Fitting a minibinder to a DUF3168 protein

A tyrosine sits at the end of a strand in the DUF3168 domain-containing protein from Mycoplasmatota, just before the chain turns into a loop. With its broad aromatic face and polar tip, it is the landmark of the site explored here with a 68-residue helical minibinder.

The target, possibly one domain of a longer protein: MSFIEQLFQILDDVLPNRVSYGTNIVDVNETHVYPFIVYQEITDRVQTYADNKSAVRIITYQITLVTESKNPIFEEQLESALYQSGFNYQMITEYVNDDNSVTRVYEIKQEEIKYE

The starting binder: SRFAGLSPAQLEFVRAYYYRFGREPGASPDDEEAVVEFLEEFLEENGDRMPSSLRERLREILRILEAQ

Predicted complex (target, then binder):
């Protein structure tokens, strides 16, 4: 099972039927259905170690949680699920939107060892 | 109604997905033709990049809507 699929399953288990994948997040109207999660790959990079004999592919996924209002209990549920699944996540930012909903953003990095 | 073939979970899913990715300003999520057109276009443009279980869930919904 691919990493992108594993991540989808974890997120969908936490918030059934409210998880989308997309490279563009568009706030299209005032009749939003909260809460929801969108995630996407934001970078895919290869770095070579100084010894020039190995390389690491690093894929970064961004996870965006939007809730109707600040919901620390649900945030803990999501973060616990990511932690228990072994994902190395980091909360990047959080802000309040014009309709008083709260956007909370995480990044997850997946590393894959490559040899030249 | 084309939506009659969808389970309650499928209906909630496709409407939420349409709200996030496909809805134009002023469009109704109850507009069955718009939802079908959205799913067709979205899958054509993005299907190879999304998680496979999400892709297959959207394809199944589209198949049901088109059979109505």
């Amino acid at each position: 099972m691919s990493f992108i699929e594993q991540l989808f399953q974890i997120l969908d288990d936490v918030l059934p039927n409210r998880v989308s994948y997309g490279t563009n997040i568009v706030d299209v109207n005032e009749t939003h259905v909260y809460p929801f999660i969108v995630y996407q790959e934001i970078t895919d990079r290869v770095q070579t170690y100084a010894d020039n004999k190995s390389a690491v592919r690093i894929i970064t996924y961004q996870i965006t949680l939007v809730t109707e209002s600040k919901n620390p209990i649900f945030e803990e549920q999501l973060e616990s699920a990511l932690y228990q699944s072994g994902f190395n996540y980091q909360m990047i930012t959080e802000y309040v939107n014009d309709d008083n909903s709260v956007t909370r953003v995480y990044e997850i990095k997946q590393e894959e060892i490559k040899y030249e | 109604s084309r939506f009659a073939g969808l389970s309650p979970a499928q209906l909630e899913f496709v409407r939420a997905y349409y709200y996030r990715f496909g809805r134009e300003p002023g469009a109704s999520p109850d507009d069955e033709e718009a939802v079908v057109e959205f799913l067709e276009e979205f899958l054509e443009e993005n299907g190879d990049r999304m998680p496979s279980s999400l892709r297959e869930r959207l394809r199944e919904i589209l198949r049901i809507l088109e059979a109505q």

No experiments stand behind what follows, and every structure and binding outcome is a prediction. A script chose each candidate's replacements and applied them to the template, meaning the best design so far. The first template had no reliably modelled position on the target.

The first candidate carried Y19->R in the binder's first helix, and its predicted affinity came out even with the template's. Neither version settled into a trustworthy pose, so there were no contacts to compare, and the template stayed.

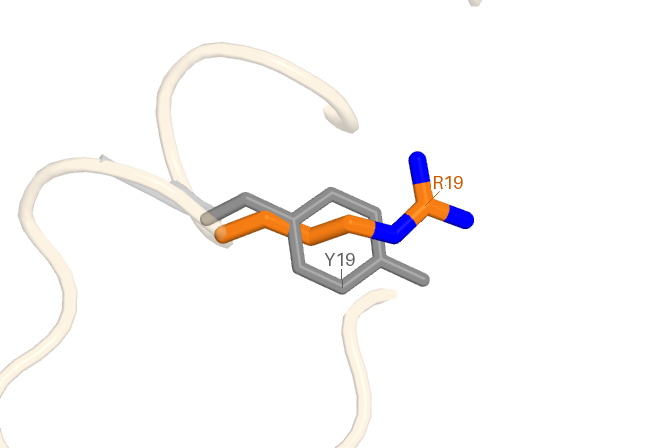
Y19->R with the old binder overlaid on the new pose and no target residue near enough to draw; close-ups show old side chains in gray, new ones in orange and target residues in blue. Dashes in these pictures mark polar contacts in a single prediction; the text goes by what most predictions agree on, which may be fewer bonds.

Next came E12->D with Y17->V, also in the first helix, and computed binding decreased. Both shortened a side chain, but with the pose still uncertain, the loss could not be traced to either.

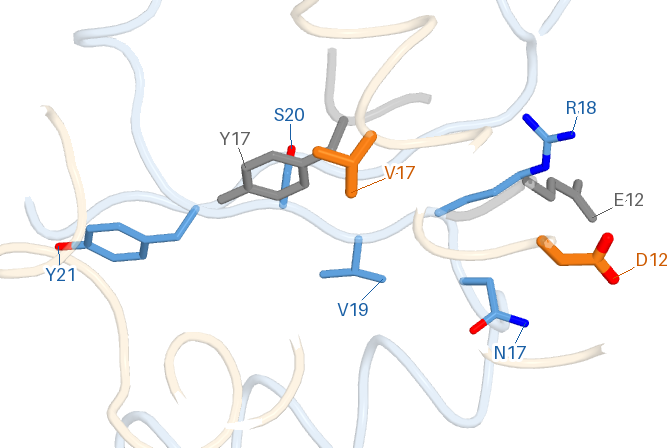
Y17->V and E12->D near target residues N17, R18, V19, S20 and Y21.

R49->W, in the binder's second helix, hurt predicted binding. Trading a flexible, charged side chain for a large aromatic one produced no dependable pose.

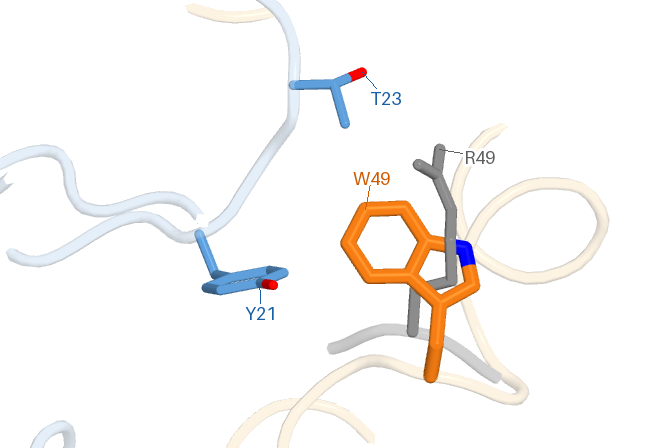
R49->W near target residues Y21 and T23.

M50->W, in the adjoining binder loop, lowered the modelled affinity. Tryptophan offers plenty of surface to bury, but the binder again found no definite resting place.

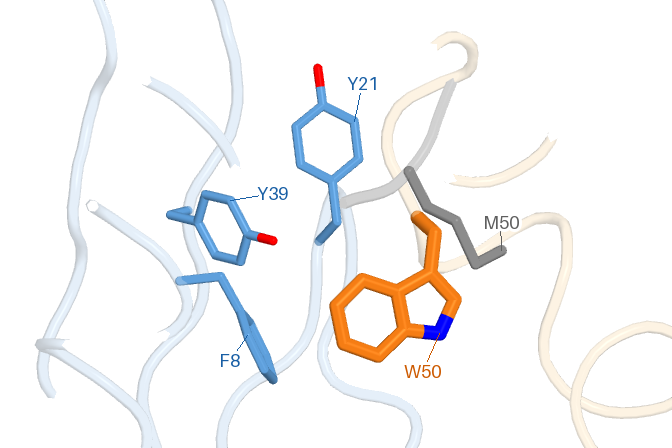
M50->W near target residues F8, Y21 and Y39.

The binder with R57->L in its third helix was expected to bind less avidly than the template. The replacement removed a positive charge, though without a credible pose its effect went unexplained.

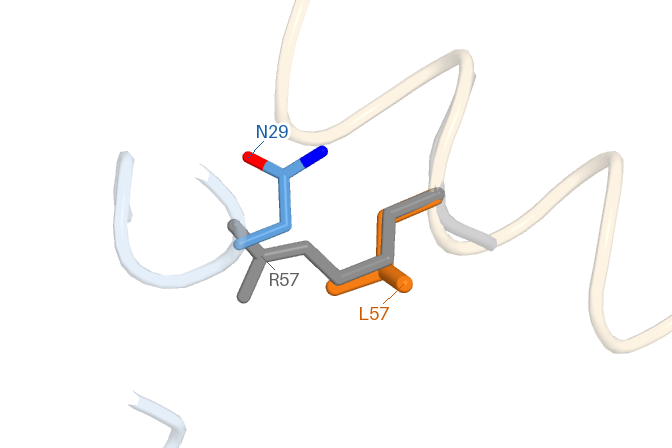
R57->L near target residue N29, with the old binder overlaid on the new pose.

The sequence containing L54->E, in the same helix, was predicted to bind more tightly, and it became the template. A well-defined pose now appeared. The glutamate lay against the target's F8 and S20 and formed hydrogen bonds to the backbone of Y21 and to Y39. Leucine can pack but has no polar tip, so these directional bonds plausibly fixed the binder in place.

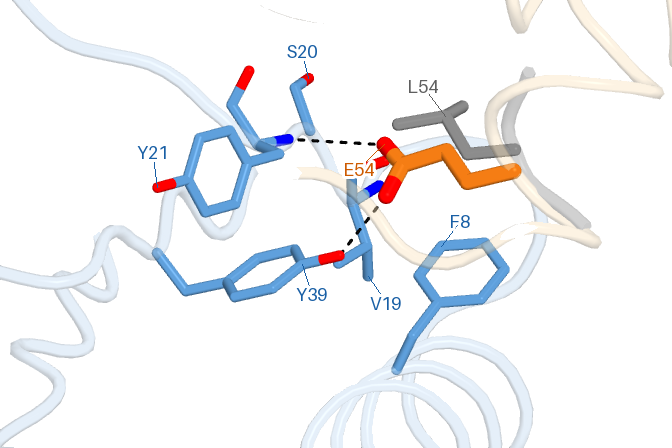
L54->E among target residues F8, V19, S20, Y21 and Y39.

With R20->V in the first helix, predicted affinity came out far behind the template's. The arginine had rested on the target's F36 while its backbone hydrogen-bonded to that of the target's V26. With valine, the whole pose became uncertain again.

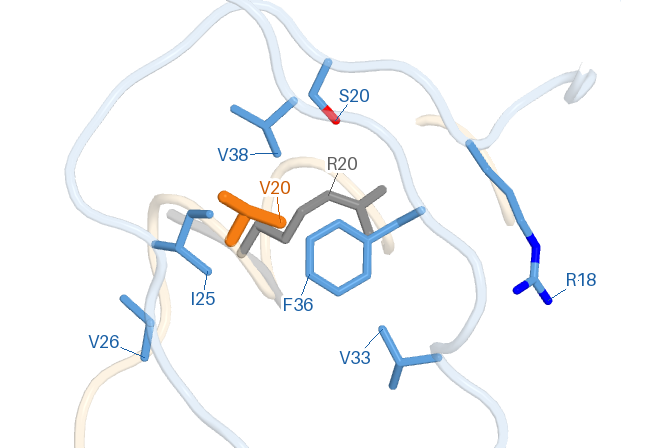
R20->V near target residues I25, V26, V33 and F36, with the variant overlaid on the earlier pose.

R20->T gave a large increase in computed binding and was carried forward. Threonine kept the backbone bond to the target's V26, packed against I25 and hydrogen-bonded to H32. The binder's E12 also gained contact with target R18, and its Y19 with target H32. Threonine and valine have nearly the same shape, which suggests that this position favored some polar character, as arginine also had, and did best with it on a compact side chain.

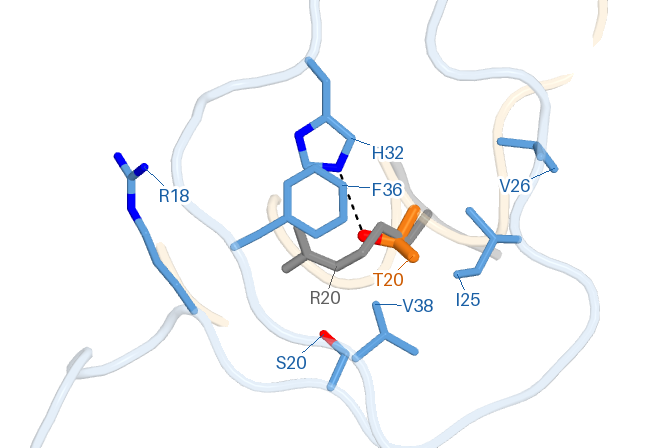
R20->T among target residues I25, V26, H32 and F36.

F13->V, in the first helix, helped predicted binding and entered the template. Phenylalanine had touched the target's F8 and N17, whereas valine reached only N17. The binder's E54 gained packing against target S20 and Y21, but several contacts disappeared, including the bond from binder T20 to target H32. Perhaps the smaller residue let the helices settle better, though the contacts alone did not explain the gain.

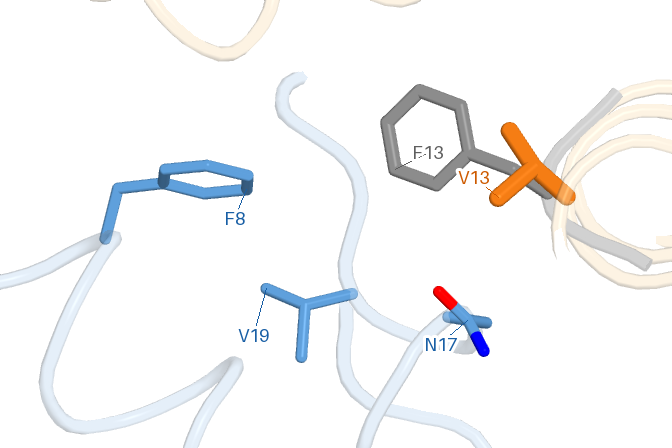
F13->V near target residues F8, N17 and V19.

Y19->R, tried on this template, sharply lowered the modelled affinity. The tyrosine had lain across the target's loop residues T31 and V33, and with arginine the pose was no longer reliable. The same replacement had been neutral at the start, presumably because there was no settled interface to damage.

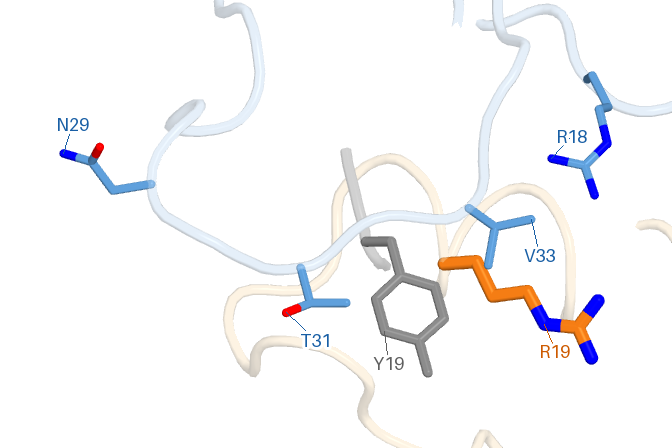
Y19->R near target residues R18, N29, T31 and V33.

The binder with S53->I in its third helix was expected to bind far less avidly. Serine had hydrogen-bonded to E5 and Q9 on the target's helix, with its backbone also bonding to E5. Isoleucine only packed on the target's F8, and the neighboring binder residue S52 lost its own backbone bond to E5. New contacts appeared elsewhere, but apparently could not make up for this polar network.

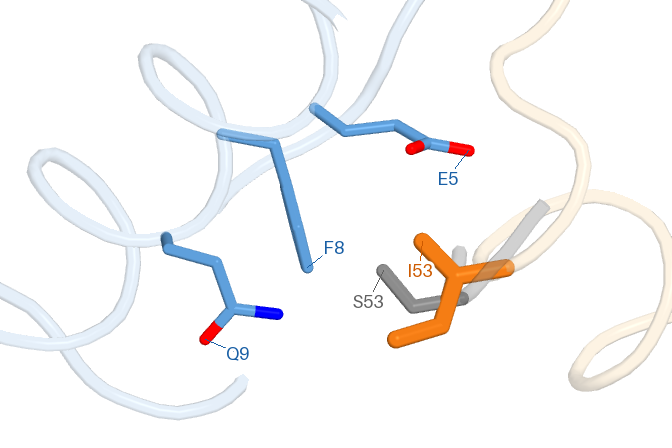
S53->I beside target residues E5, F8 and Q9.

The sequence containing G22->N, in the loop after the first helix, had about the same predicted tightness and was not kept. Both residues only grazed the target's V26, and a new contact from binder R23 to target N24 brought no clear benefit.

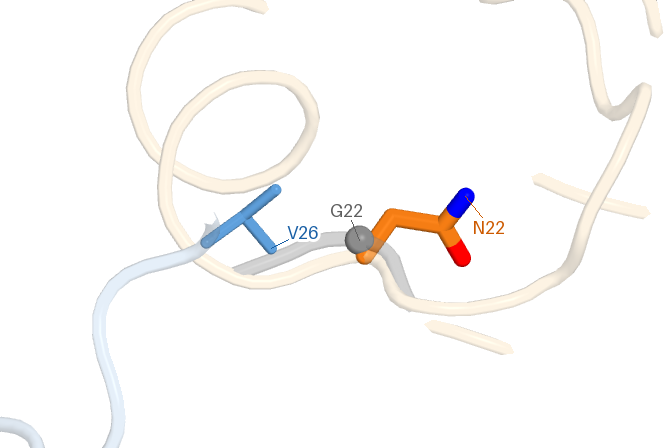
G22->N near target residue V26.

With P51->V, in the loop before the third helix, modelled affinity fell far behind. Proline had nestled among the target's I4, E5, F8 and Y39, while valine held no consistent contact. The bond from binder S52 to target E5 went too, as did some packing by the first helix. Proline's ring probably both fitted this patch and held the loop in shape.

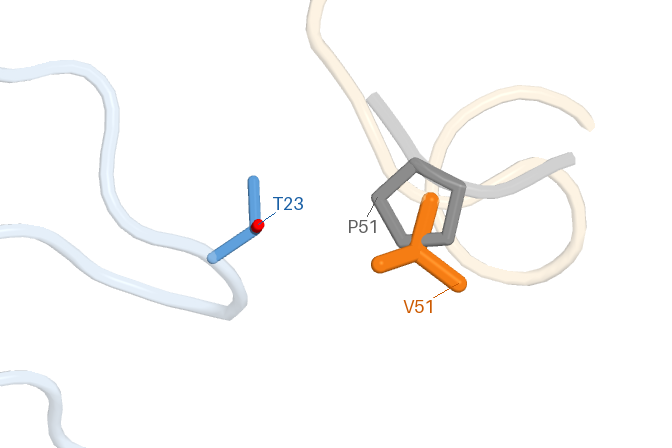
P51->V near target residue T23, with the old binder overlaid on the new pose.

A9->V, early in the first helix, brought a large decrease in computed binding. Both side chains merely brushed the target's N17, so the contacts offered no explanation. Valine is less comfortable in helices than alanine, which may have mattered.

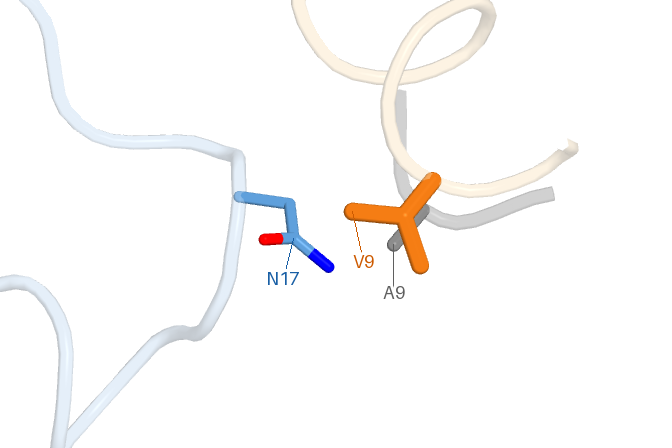
A9->V near target residue N17.

Pairing Y19->R with R49->L hurt predicted binding badly. The new arginine still packed on the target's T31 and V33 and added a hydrogen bond to the T31 backbone, while leucine lay on the target's Y21 as the old arginine had. These contacts did not account for the drop. Suspicion fell on Y19->R, which had been costly alone on this same template.

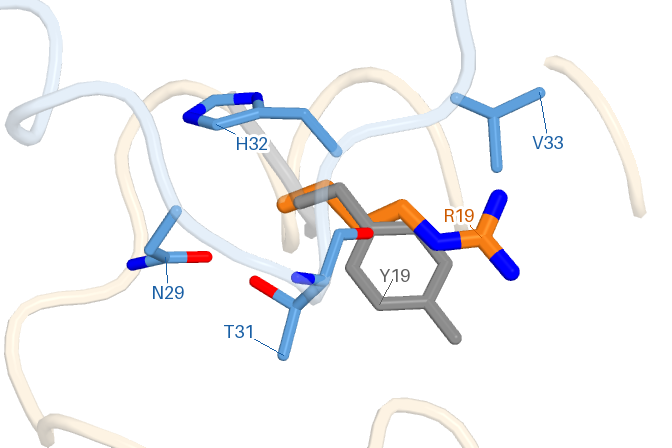
Y19->R near target residues N29, T31, H32 and V33.

Together, A16->N and R49->L raised the modelled affinity, and both joined the template. In the first helix, alanine had scarcely reached the target's N17 and R18, whereas asparagine packed against R18. Leucine kept the contact with the target's Y21. A longer polar residue suits a charged neighbor, and a hydrophobic one suits an aromatic face, but neither replacement was tried alone, so the credit belonged to the pair.

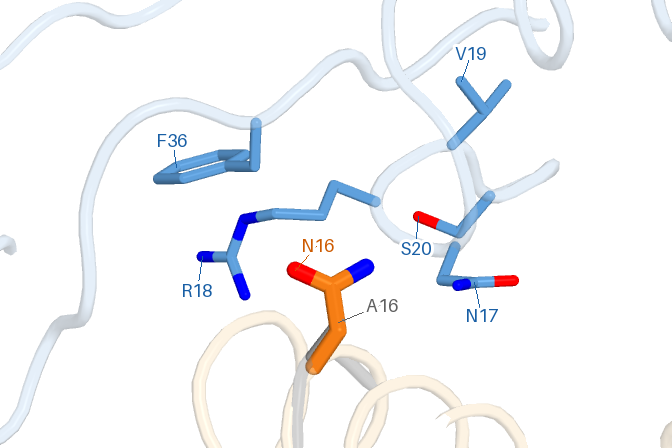
A16->N near target residues N17, R18, V19, S20 and F36.

The binder with E12->R and F21->W was expected to bind much less avidly. The glutamate's salt bridge to the target's R18 vanished, leaving an arginine in slight contact with N17. Tryptophan hydrogen-bonded to the target's S20 and kept phenylalanine's packing on G22, T23 and V38, but missed I25. The binder's T20 also lost its hold on target I25 and V26. Charge repulsion, crowding by the larger ring, or both could have been responsible.

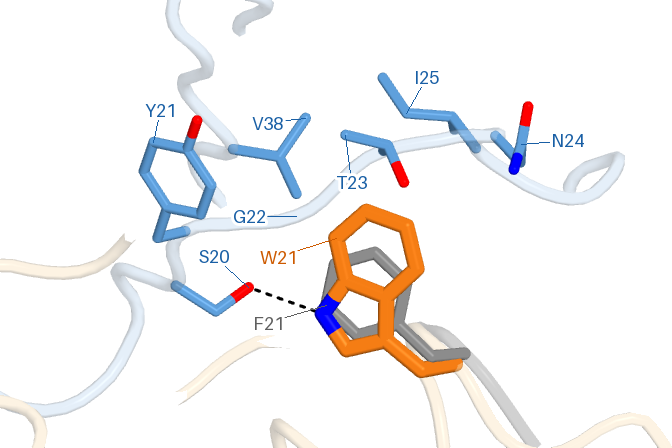
F21->W among target residues S20, G22, T23, I25 and V38.

The sequence containing F21->H was predicted to bind with about unchanged tightness, so the template stayed. Histidine gave up packing on the target's T23 and I25, kept G22 and V38, and hydrogen-bonded to S20 and the N24 backbone. Meanwhile, the binder's E54 lost its contacts with target S20 and Y21, and new ones formed elsewhere. The gains and losses seem to have cancelled.

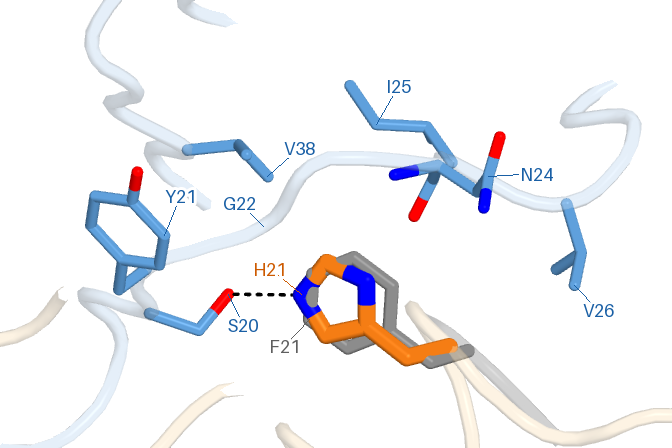
F21->H among target residues S20, G22, N24, I25 and V38.

With Y19->R and the second-helix replacement F42->K, predicted affinity came out behind. Arginine kept the target's V33 but lost tyrosine's packing on T31 and its backbone bond to H32, and binder E12 no longer packed on target R18. Position 42 hardly reached the target's Y21 with either residue. The loss fitted the earlier Y19->R results, although F42->K could have contributed.

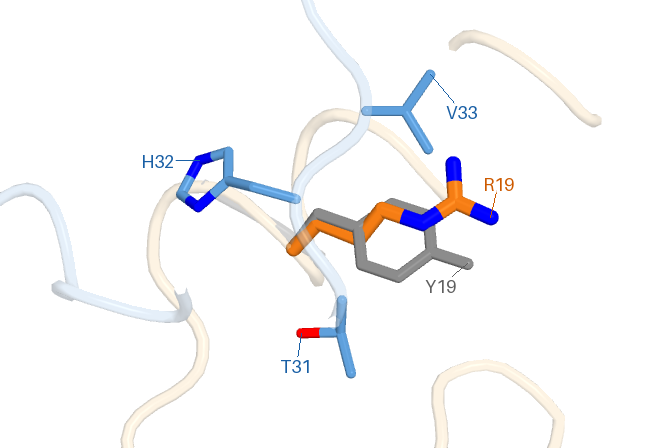
Y19->R near target residues T31, H32 and V33.

The best design overall therefore carried F13->V, A16->N, R20->T, R49->L and L54->E. It had a confidently modelled interface and was predicted to bind far better than the start.

Its sequence: SRFAGLSPAQLEVVRNYYYTFGREPGASPDDEEAVVEFLEEFLEENGDLMPSSERERLREILRILEAQ

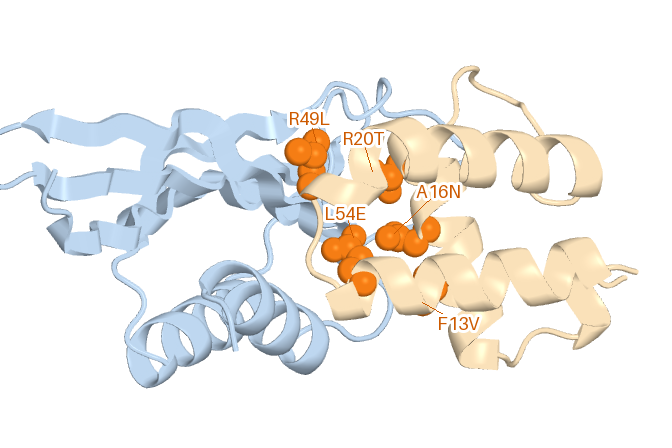
The final complex, with the target in pale blue, the binder in pale orange and side chains that differ from the start as orange spheres.

The predictions favored a binder that gripped this target in two places. At the target's helix and nearby strands, they favored proline at binder position 51 against I4, F8 and Y39, serine at 53 for hydrogen bonds to E5 and Q9, and glutamate at 54 to bond with Y39 and the Y21 backbone. Alongside these, binder L49 and M50 lay on the target's Y21, and binder R57 formed a salt bridge with target D12.

Along the binder's first helix, they favored tyrosine at 19 over the target's T31 and V33, small polar threonine at 20 beside I25, V26 and F36, and a medium-sized ring, phenylalanine or histidine, at 21 against G22 and V38. Valine beat phenylalanine at 13, while glutamate at 12 and asparagine at 16 met the target's R18. The predictions argued against arginine at binder position 19 once a pose had formed, valine at 9, 20 or 51, isoleucine at 53, and arginine at 12 combined with tryptophan at 21.